Side-chain replacements in a minibinder against a BppU N-terminal domain

The target is a BppU N-terminal domain-containing protein from an Acidobacteriota bacterium.

Target sequence: MPAGIYNFTCDQGATFERVIEITNYDDSIVDLSGKTGRMQVRKDIESASALIELTTENNRMTFDSNAGSITLLISAADTAALQFSGIYDLEVVSSDGTVDRVLQGIFDLDENVTT

Starting binder, the first reference: QLLERSNPDATVTELKDGSFKVTFDSDVDDDDLEITVTRYDDDDDVEEYVVVFSYKKNGKEVIKIWYFRKIR

Folding the sequences together gives this model.
Amino acid sequence: MPAGIYNFTCDQGATFERVIEITNYDDSIVDLSGKTGRMQVRKDIESASALIELTTENNRMTFDSNAGSITLLISAADTAALQFSGIYDLEVVSSDGTVDRVLQGIFDLDENVTT
Amino acid sequence: QLLERSNPDATVTELKDGSFKVTFDSDVDDDDLEITVTRYDDDDDVEEYVVVFSYKKNGKEVIKIWYFRKIR
Repeated sequence: MPAGIYNFTCDQGATFERVIEITNYDDSIVDLSGKTGRMQVRKDIESASALIELTTENNRMTFDSNAGSITLLISAADTAALQFSGIYDLEVVSSDGTVDRVLQGIFDLDENVTT
Repeated sequence: QLLERSNPDATVTELKDGSFKVTFDSDVDDDDLEITVTRYDDDDDVEEYVVVFSYKKNGKEVIKIWYFRKIR
């Protein structure tokens, strides 16, 4: 499956929450059962480390297998600590190790004035 | 043949110039609408598309990823 292109805007210092709903070409919802997910935000493609990582294992990403949806969550404390916009992709990993890239794009940090 | 699909919240329509239009239910907030279309060929007879758009529903931002197929 090809990755969709979407640009997030994250308000620095505010809770970031987004719901991603996926509908297959046959109107079925995507089967997320037994799968894991990860999304890395990096300053650029060559960066050695992520600015932030969202995974199904670190409470920043939650799958709802009944709805075929993915919820992204970054706490206000964590968004306040971000310093840079970046690029990202979001991957879903099946139990057999198959990796599907679901989304990619820009993660745009809207910096707060109040600190 | 031009694509059109609906769910309870939205209708996605392919236009003659190859662009896509999203029409929302009246209770959907689309002030910050972003729509992107990615196309690739899966085989000789089928084109696949990924349409991504977002809207607010009940105060939450929802990103919709919709896979389409089109027979050539």

Every structure and binding effect described here is a computational prediction, not a measurement.

1. Problem: Is the target predicted to be bound less tightly after replacing E with Q at binder position 34? Solution: No, more tightly. On the binder's fourth strand, E34 has no lasting contact, whereas Q34 lies against target Y6 and N7 and hydrogen-bonds to the N7 backbone. An amide can donate a hydrogen bond where a carboxylate cannot, which may explain the gain despite a few contacts lost elsewhere. This mutant becomes the reference.

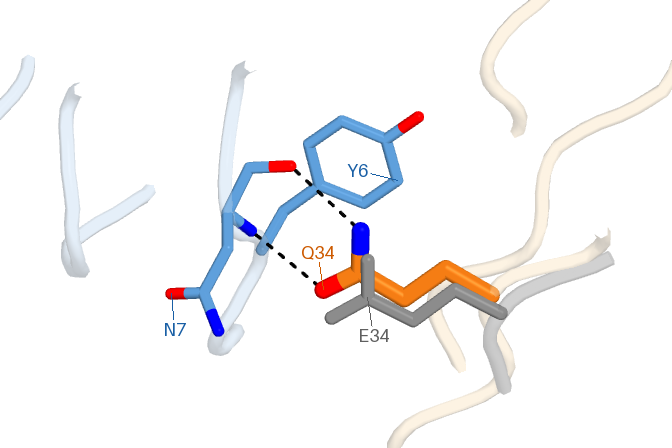
E to Q at position 34 beside target Y6 and N7, with the old side chain gray, the new one orange and target residues blue. Only one of the repeated predictions is pictured each time, with dashes for its possible hydrogen bonds; only those that persist from model to model count as bonds in the text.

2. Problem: We need predicted binding at least as good as the reference's. Does V to I at position 62 clear that bar? Solution: Yes, it roughly matches it. On the sixth strand, V62 only grazes target V19 and E21, while the longer I62 rests against E21. That added contact apparently counts for little, and binder E48 stops leaning on target Y25. The reference stays.

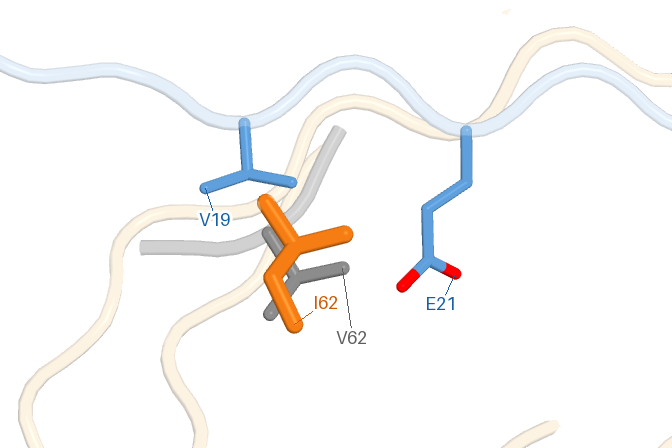
V to I at position 62, with target V19 and E21.

3. Problem: Is predicted binding worse or better with Y to I at position 40 and I to D at position 63? Solution: Far worse. In the reference, fourth-strand Y40 touches target P2 and hydrogen-bonds to the A3 backbone, while sixth-strand I63 nestles among target Y6, F8, R18 and I20. The mutant cannot be placed reliably, so its contacts are unknown. A carboxylate in that largely nonpolar patch is plausibly costly, but losing the tyrosine may matter too.

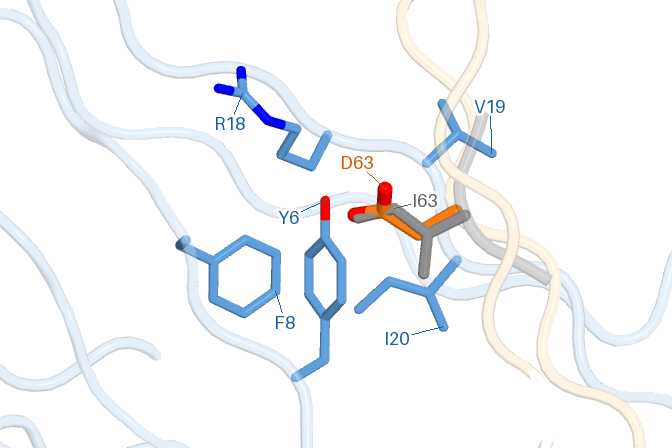
I to D at position 63, with target Y6, F8, R18, V19 and I20.

4. Problem: True or false: the mutant with V to I at position 62 and F to L at position 68 is expected to outperform the reference. Solution: True. I62 again meets target E21, and further along the sixth strand L68 merely brushes target Y25, as F68 does. Since I62 alone makes little difference, the gain presumably needs L68, by itself or in combination, though its contacts do not show why. Both replacements enter the reference.

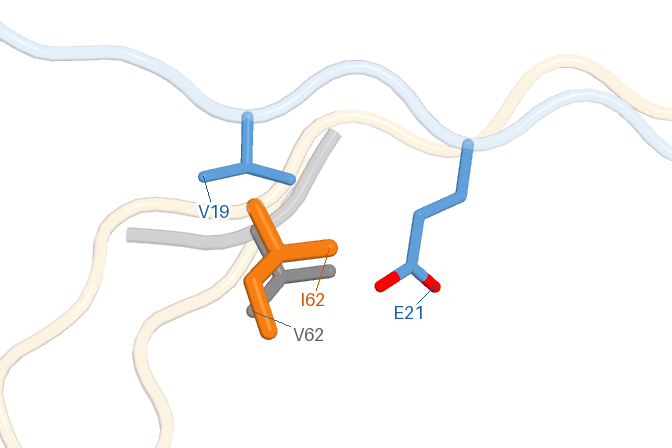
V to I at position 62, shown with target V19 and E21.

5. Problem: Can you tell me whether predicted binding gets worse or better with E to R at position 48 and V to G at position 52? Solution: Worse, most likely. Both sit on the fifth strand. R48 lies more fully against target Y25 than E48 does, but G52 gives up the valine's contacts with target G4, Y6 and L103. Glycine probably leaves a gap and loosens the strand, although the two replacements are not tested separately.

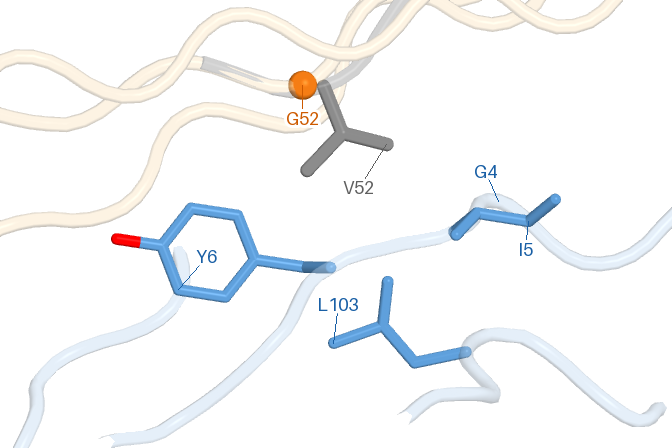
V to G at position 52, with target G4, I5, Y6 and L103.

6. Problem: Will the modelled hold on the target be less tight after R to I at position 5? Solution: Yes, less tight. From the first strand, R5 forms a salt bridge with target D27 and a hydrogen bond to the backbone of target Y25. I5 can make neither and keeps no regular contact. This target loop seems to favor a long, positive hydrogen-bond donor.

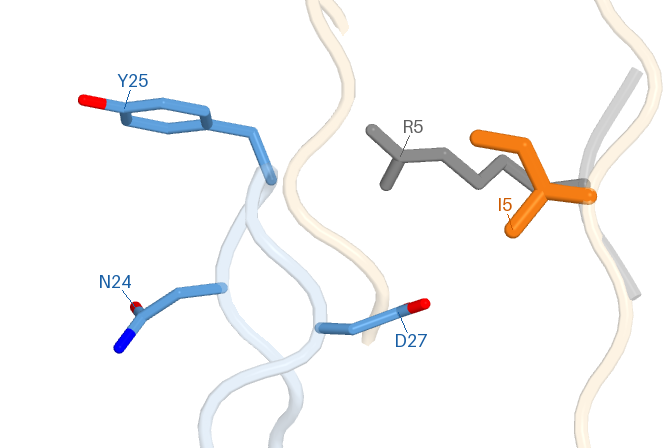
R to I at position 5, with target N24, Y25 and D27.

7. Problem: Does the mutant with I to L at position 63 and K to L at position 64 at least equal the reference in predicted binding? Solution: No, it falls short. L63 keeps the backbone pairing and still touches target Y6, F8 and I20, but loses R18. L64 stays against target E21 without the lysine's salt bridge. The altered shape, the missing charge or both could be responsible.

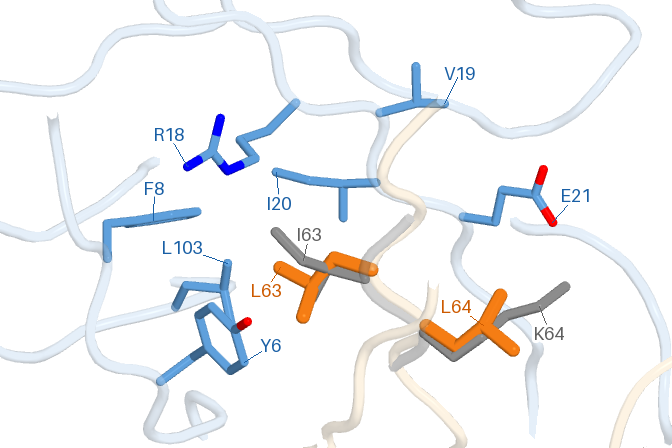
I to L at position 63 and K to L at position 64, with target Y6, F8, R18, V19, I20, E21 and L103.

8. Problem: Is computed binding worse or better with V to A at position 50 and Y to G at position 67? Solution: Worse. On the fifth strand, A50 touches target M1 where V50 covers G4. On the sixth, the Y67 ring contacts target M1, I22, N24 and Y25, while G67 offers only backbone hydrogen bonds, to T23 and now Y25. Binder K64 also loses its salt bridge. The loss of buried surface is a likely cause, though neither replacement is isolated.

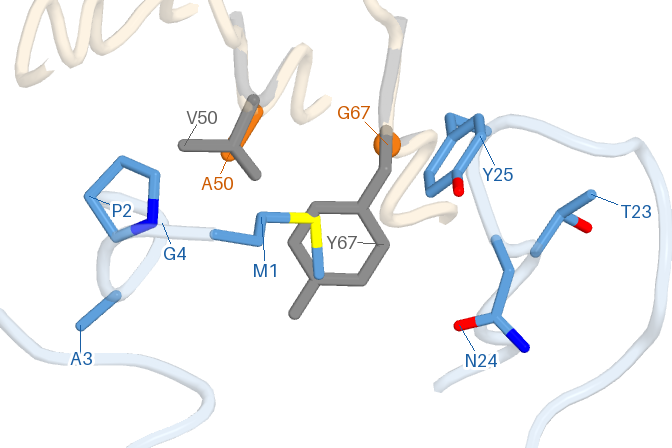
Y to G at position 67 and V to A at position 50, with target M1, P2, A3, G4, T23, N24 and Y25.

9. Problem: True or false: I to L at position 63 with Y to D at position 67 is predicted to beat the reference. Solution: False, it is predicted to underperform. L63 again loses target R18. D67 still reaches target M1, N24 and Y25 and adds a backbone hydrogen bond, but no longer touches I22. A short acid is probably a poor substitute for a ring near that nonpolar residue, though L63 may share the cost.

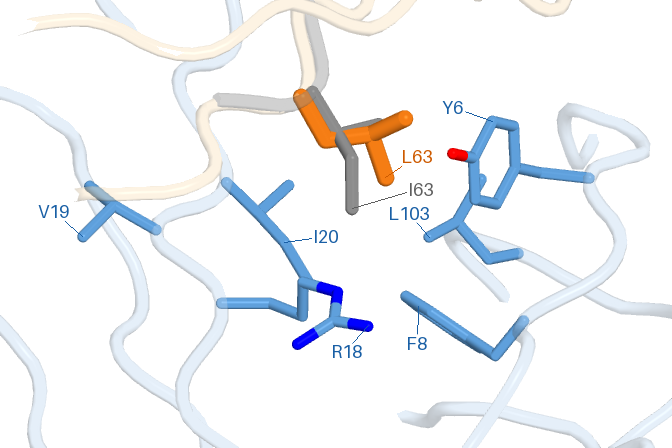
I to L at position 63, with target Y6, F8, R18, V19, I20 and L103.

10. Problem: Can you say whether predicted binding gets worse or better with K to R at position 64? Solution: Most likely neither. R64 preserves the lysine's contact and salt bridge with target E21 and adds a hydrogen bond to T23. Either positive side chain appears to serve, and the extra bond brings no clear benefit. The reference keeps K64.

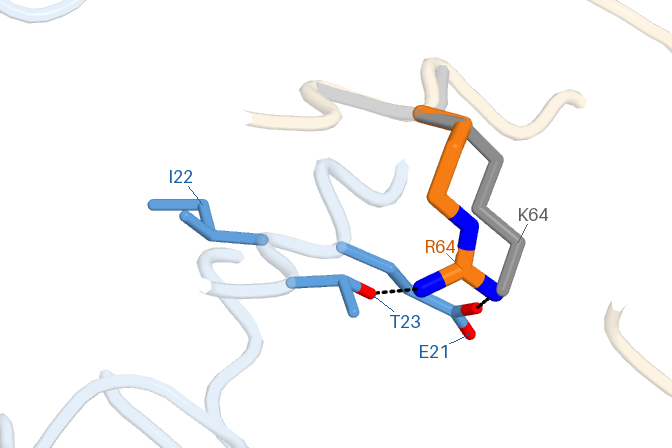
K to R at position 64, with target E21, I22 and T23.

11. Problem: Is the target expected to be held less tightly after I to E at position 63 and L to T at position 68? Solution: Yes, much less tightly. E63 gains a salt bridge with target R18 but loses I20, and brings its charge beside Y6 and F8. T68, like the leucine, hardly meets target Y25. As with aspartate, burying an acid at position 63 is a plausible penalty, but the threonine may contribute.

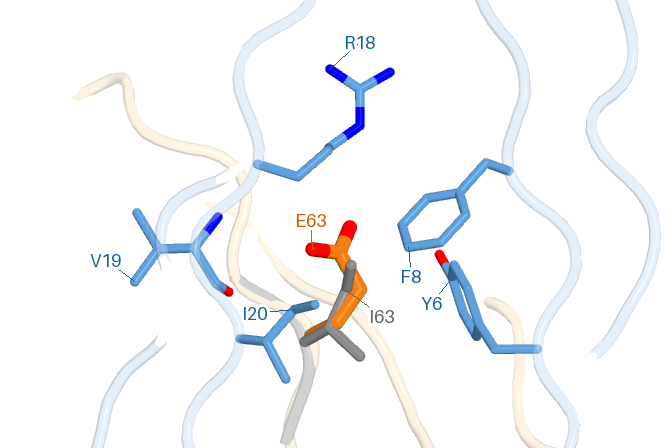
I to E at position 63, with target Y6, F8, R18, V19 and I20.

12. Problem: The bar is predicted binding no worse than the reference's. Does T to W at position 36 clear it? Solution: Yes, the two are about level. On the fourth strand, T36 touches target I5 and hydrogen-bonds to its backbone. W36 loses that bond but spreads across I5 and Y6, so added surface may offset the loss. The reference keeps T36.

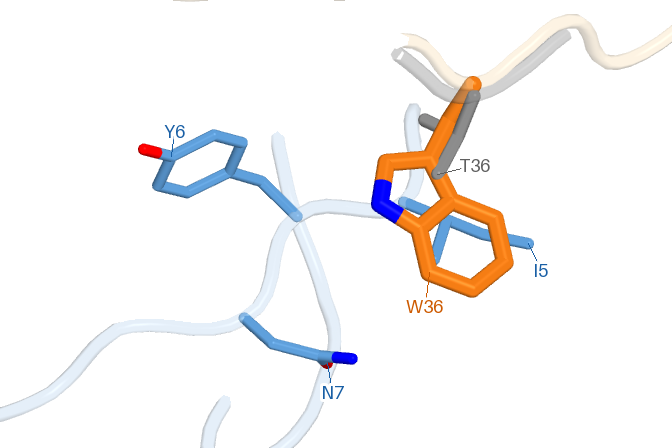
T to W at position 36, with target I5, Y6 and N7.

13. Problem: Is modelled binding worse or better with T to V at position 38 and S to N at position 54? Solution: Better. On the fourth strand, V38 settles against target P2 and I5, which T38 only skims. On the fifth, N54 stays against target Y6 but lacks the serine's hydrogen bond to it. A methyl in place of a hydroxyl plausibly suits the nonpolar P2 and I5, yet the credit belongs to the pair. Both replacements enter the reference.

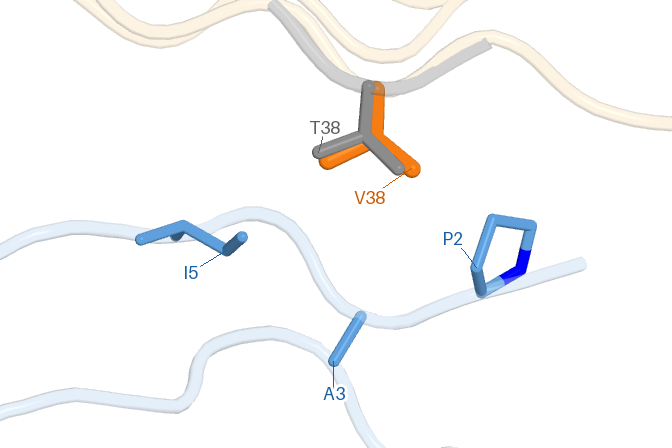
T to V at position 38, with target P2, A3 and I5.

14. Problem: True or false: N to I at position 54 with R to V at position 69 should outperform the reference in predicted binding. Solution: False, it trails by a wide margin. I54 touches target Y6 just as N54 does, and sixth-strand V69 touches target Y25 just as R69 does. Binder E48 takes over from Y40 in contacting target M1. These contacts do not account for so large a drop.

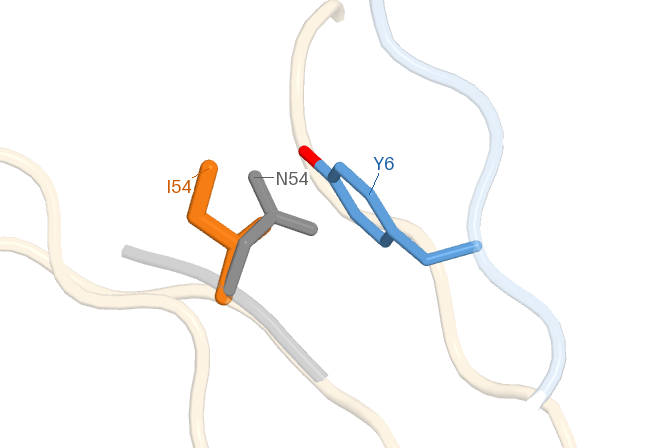
N to I at position 54, with target Y6.

15. Problem: Can you tell me whether computed binding gets worse or better with L to R at position 68? Solution: Far worse, most likely. Both side chains only graze target Y25, so the contacts offer no explanation. Taken with the phenylalanine and threonine mutants, this suggests that position 68 prefers a medium-sized nonpolar residue, perhaps for the sake of the binder's own fold.

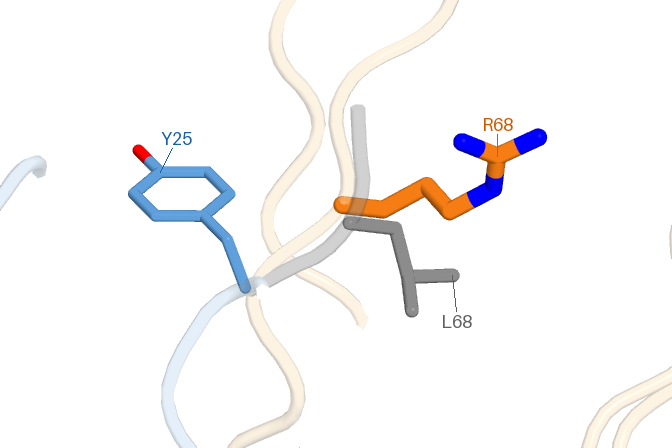
L to R at position 68, with target Y25.

16. Problem: Is the target predicted to be bound less tightly after E to T at position 4 and K to R at position 60? Solution: No, about equally tightly. Neither E4 nor T4, on the first strand, engages the target. On the sixth, K60 has no lasting contact in this reference and R60 just brushes target V19. Both positions seem peripheral, and the reference stays.

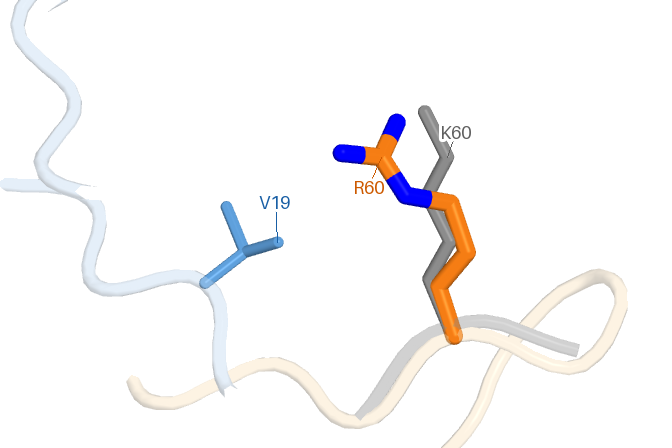
K to R at position 60, with target V19.

The best design overall is mutant 13, which carries Q34, V38, N54, I62 and L68. Its interface is modelled with confidence, and its predicted binding is far better than that of the starting binder.

Final sequence: QLLERSNPDATVTELKDGSFKVTFDSDVDDDDLQITVVRYDDDDDVEEYVVVFNYKKNGKEIIKIWYLRKIR

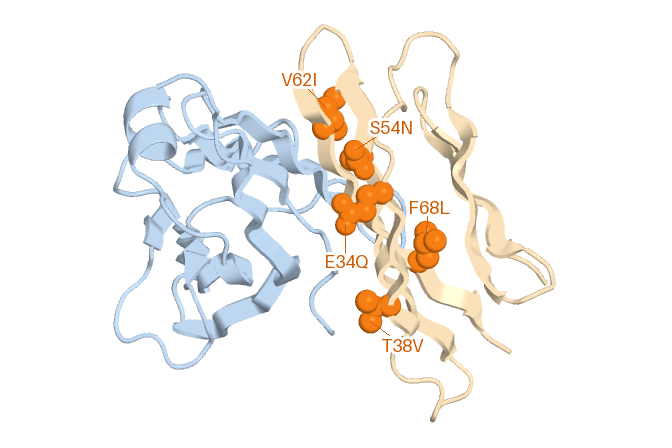
The final complex, with the target pale blue, the binder pale orange and the side chains that differ from the start as orange spheres.

What does this target want from a binder? The predictions favor a strand that pairs backbone to backbone with target V19 to Y25, through binder positions 61, 63, 65 and 67. They favor nonpolar bulk along it: isoleucine at 63 against target Y6, F8 and I20, and tyrosine at 67 against M1, I22 and Y25. I65, never varied, covers target I20, I22 and L103. Around this core, charges are complementary, with binder R5 facing target D27, lysine or arginine at 64 facing E21, and the unvaried E61 facing R18.

For the target's N-terminal loop, the predictions favor an amide at binder position 34 to bond with the N7 backbone, and close nonpolar contact from V38, Y40, V50 and V52. They also favor keeping N54, L68 and R69, for reasons the contacts leave unclear. The single replacements to avoid are isoleucine at 5 and arginine at 68. On the weaker evidence of paired replacements, the predictions also disfavor acids or leucine at 63, loss of the charge at 64, glycine at 52, and glycine or aspartate at 67.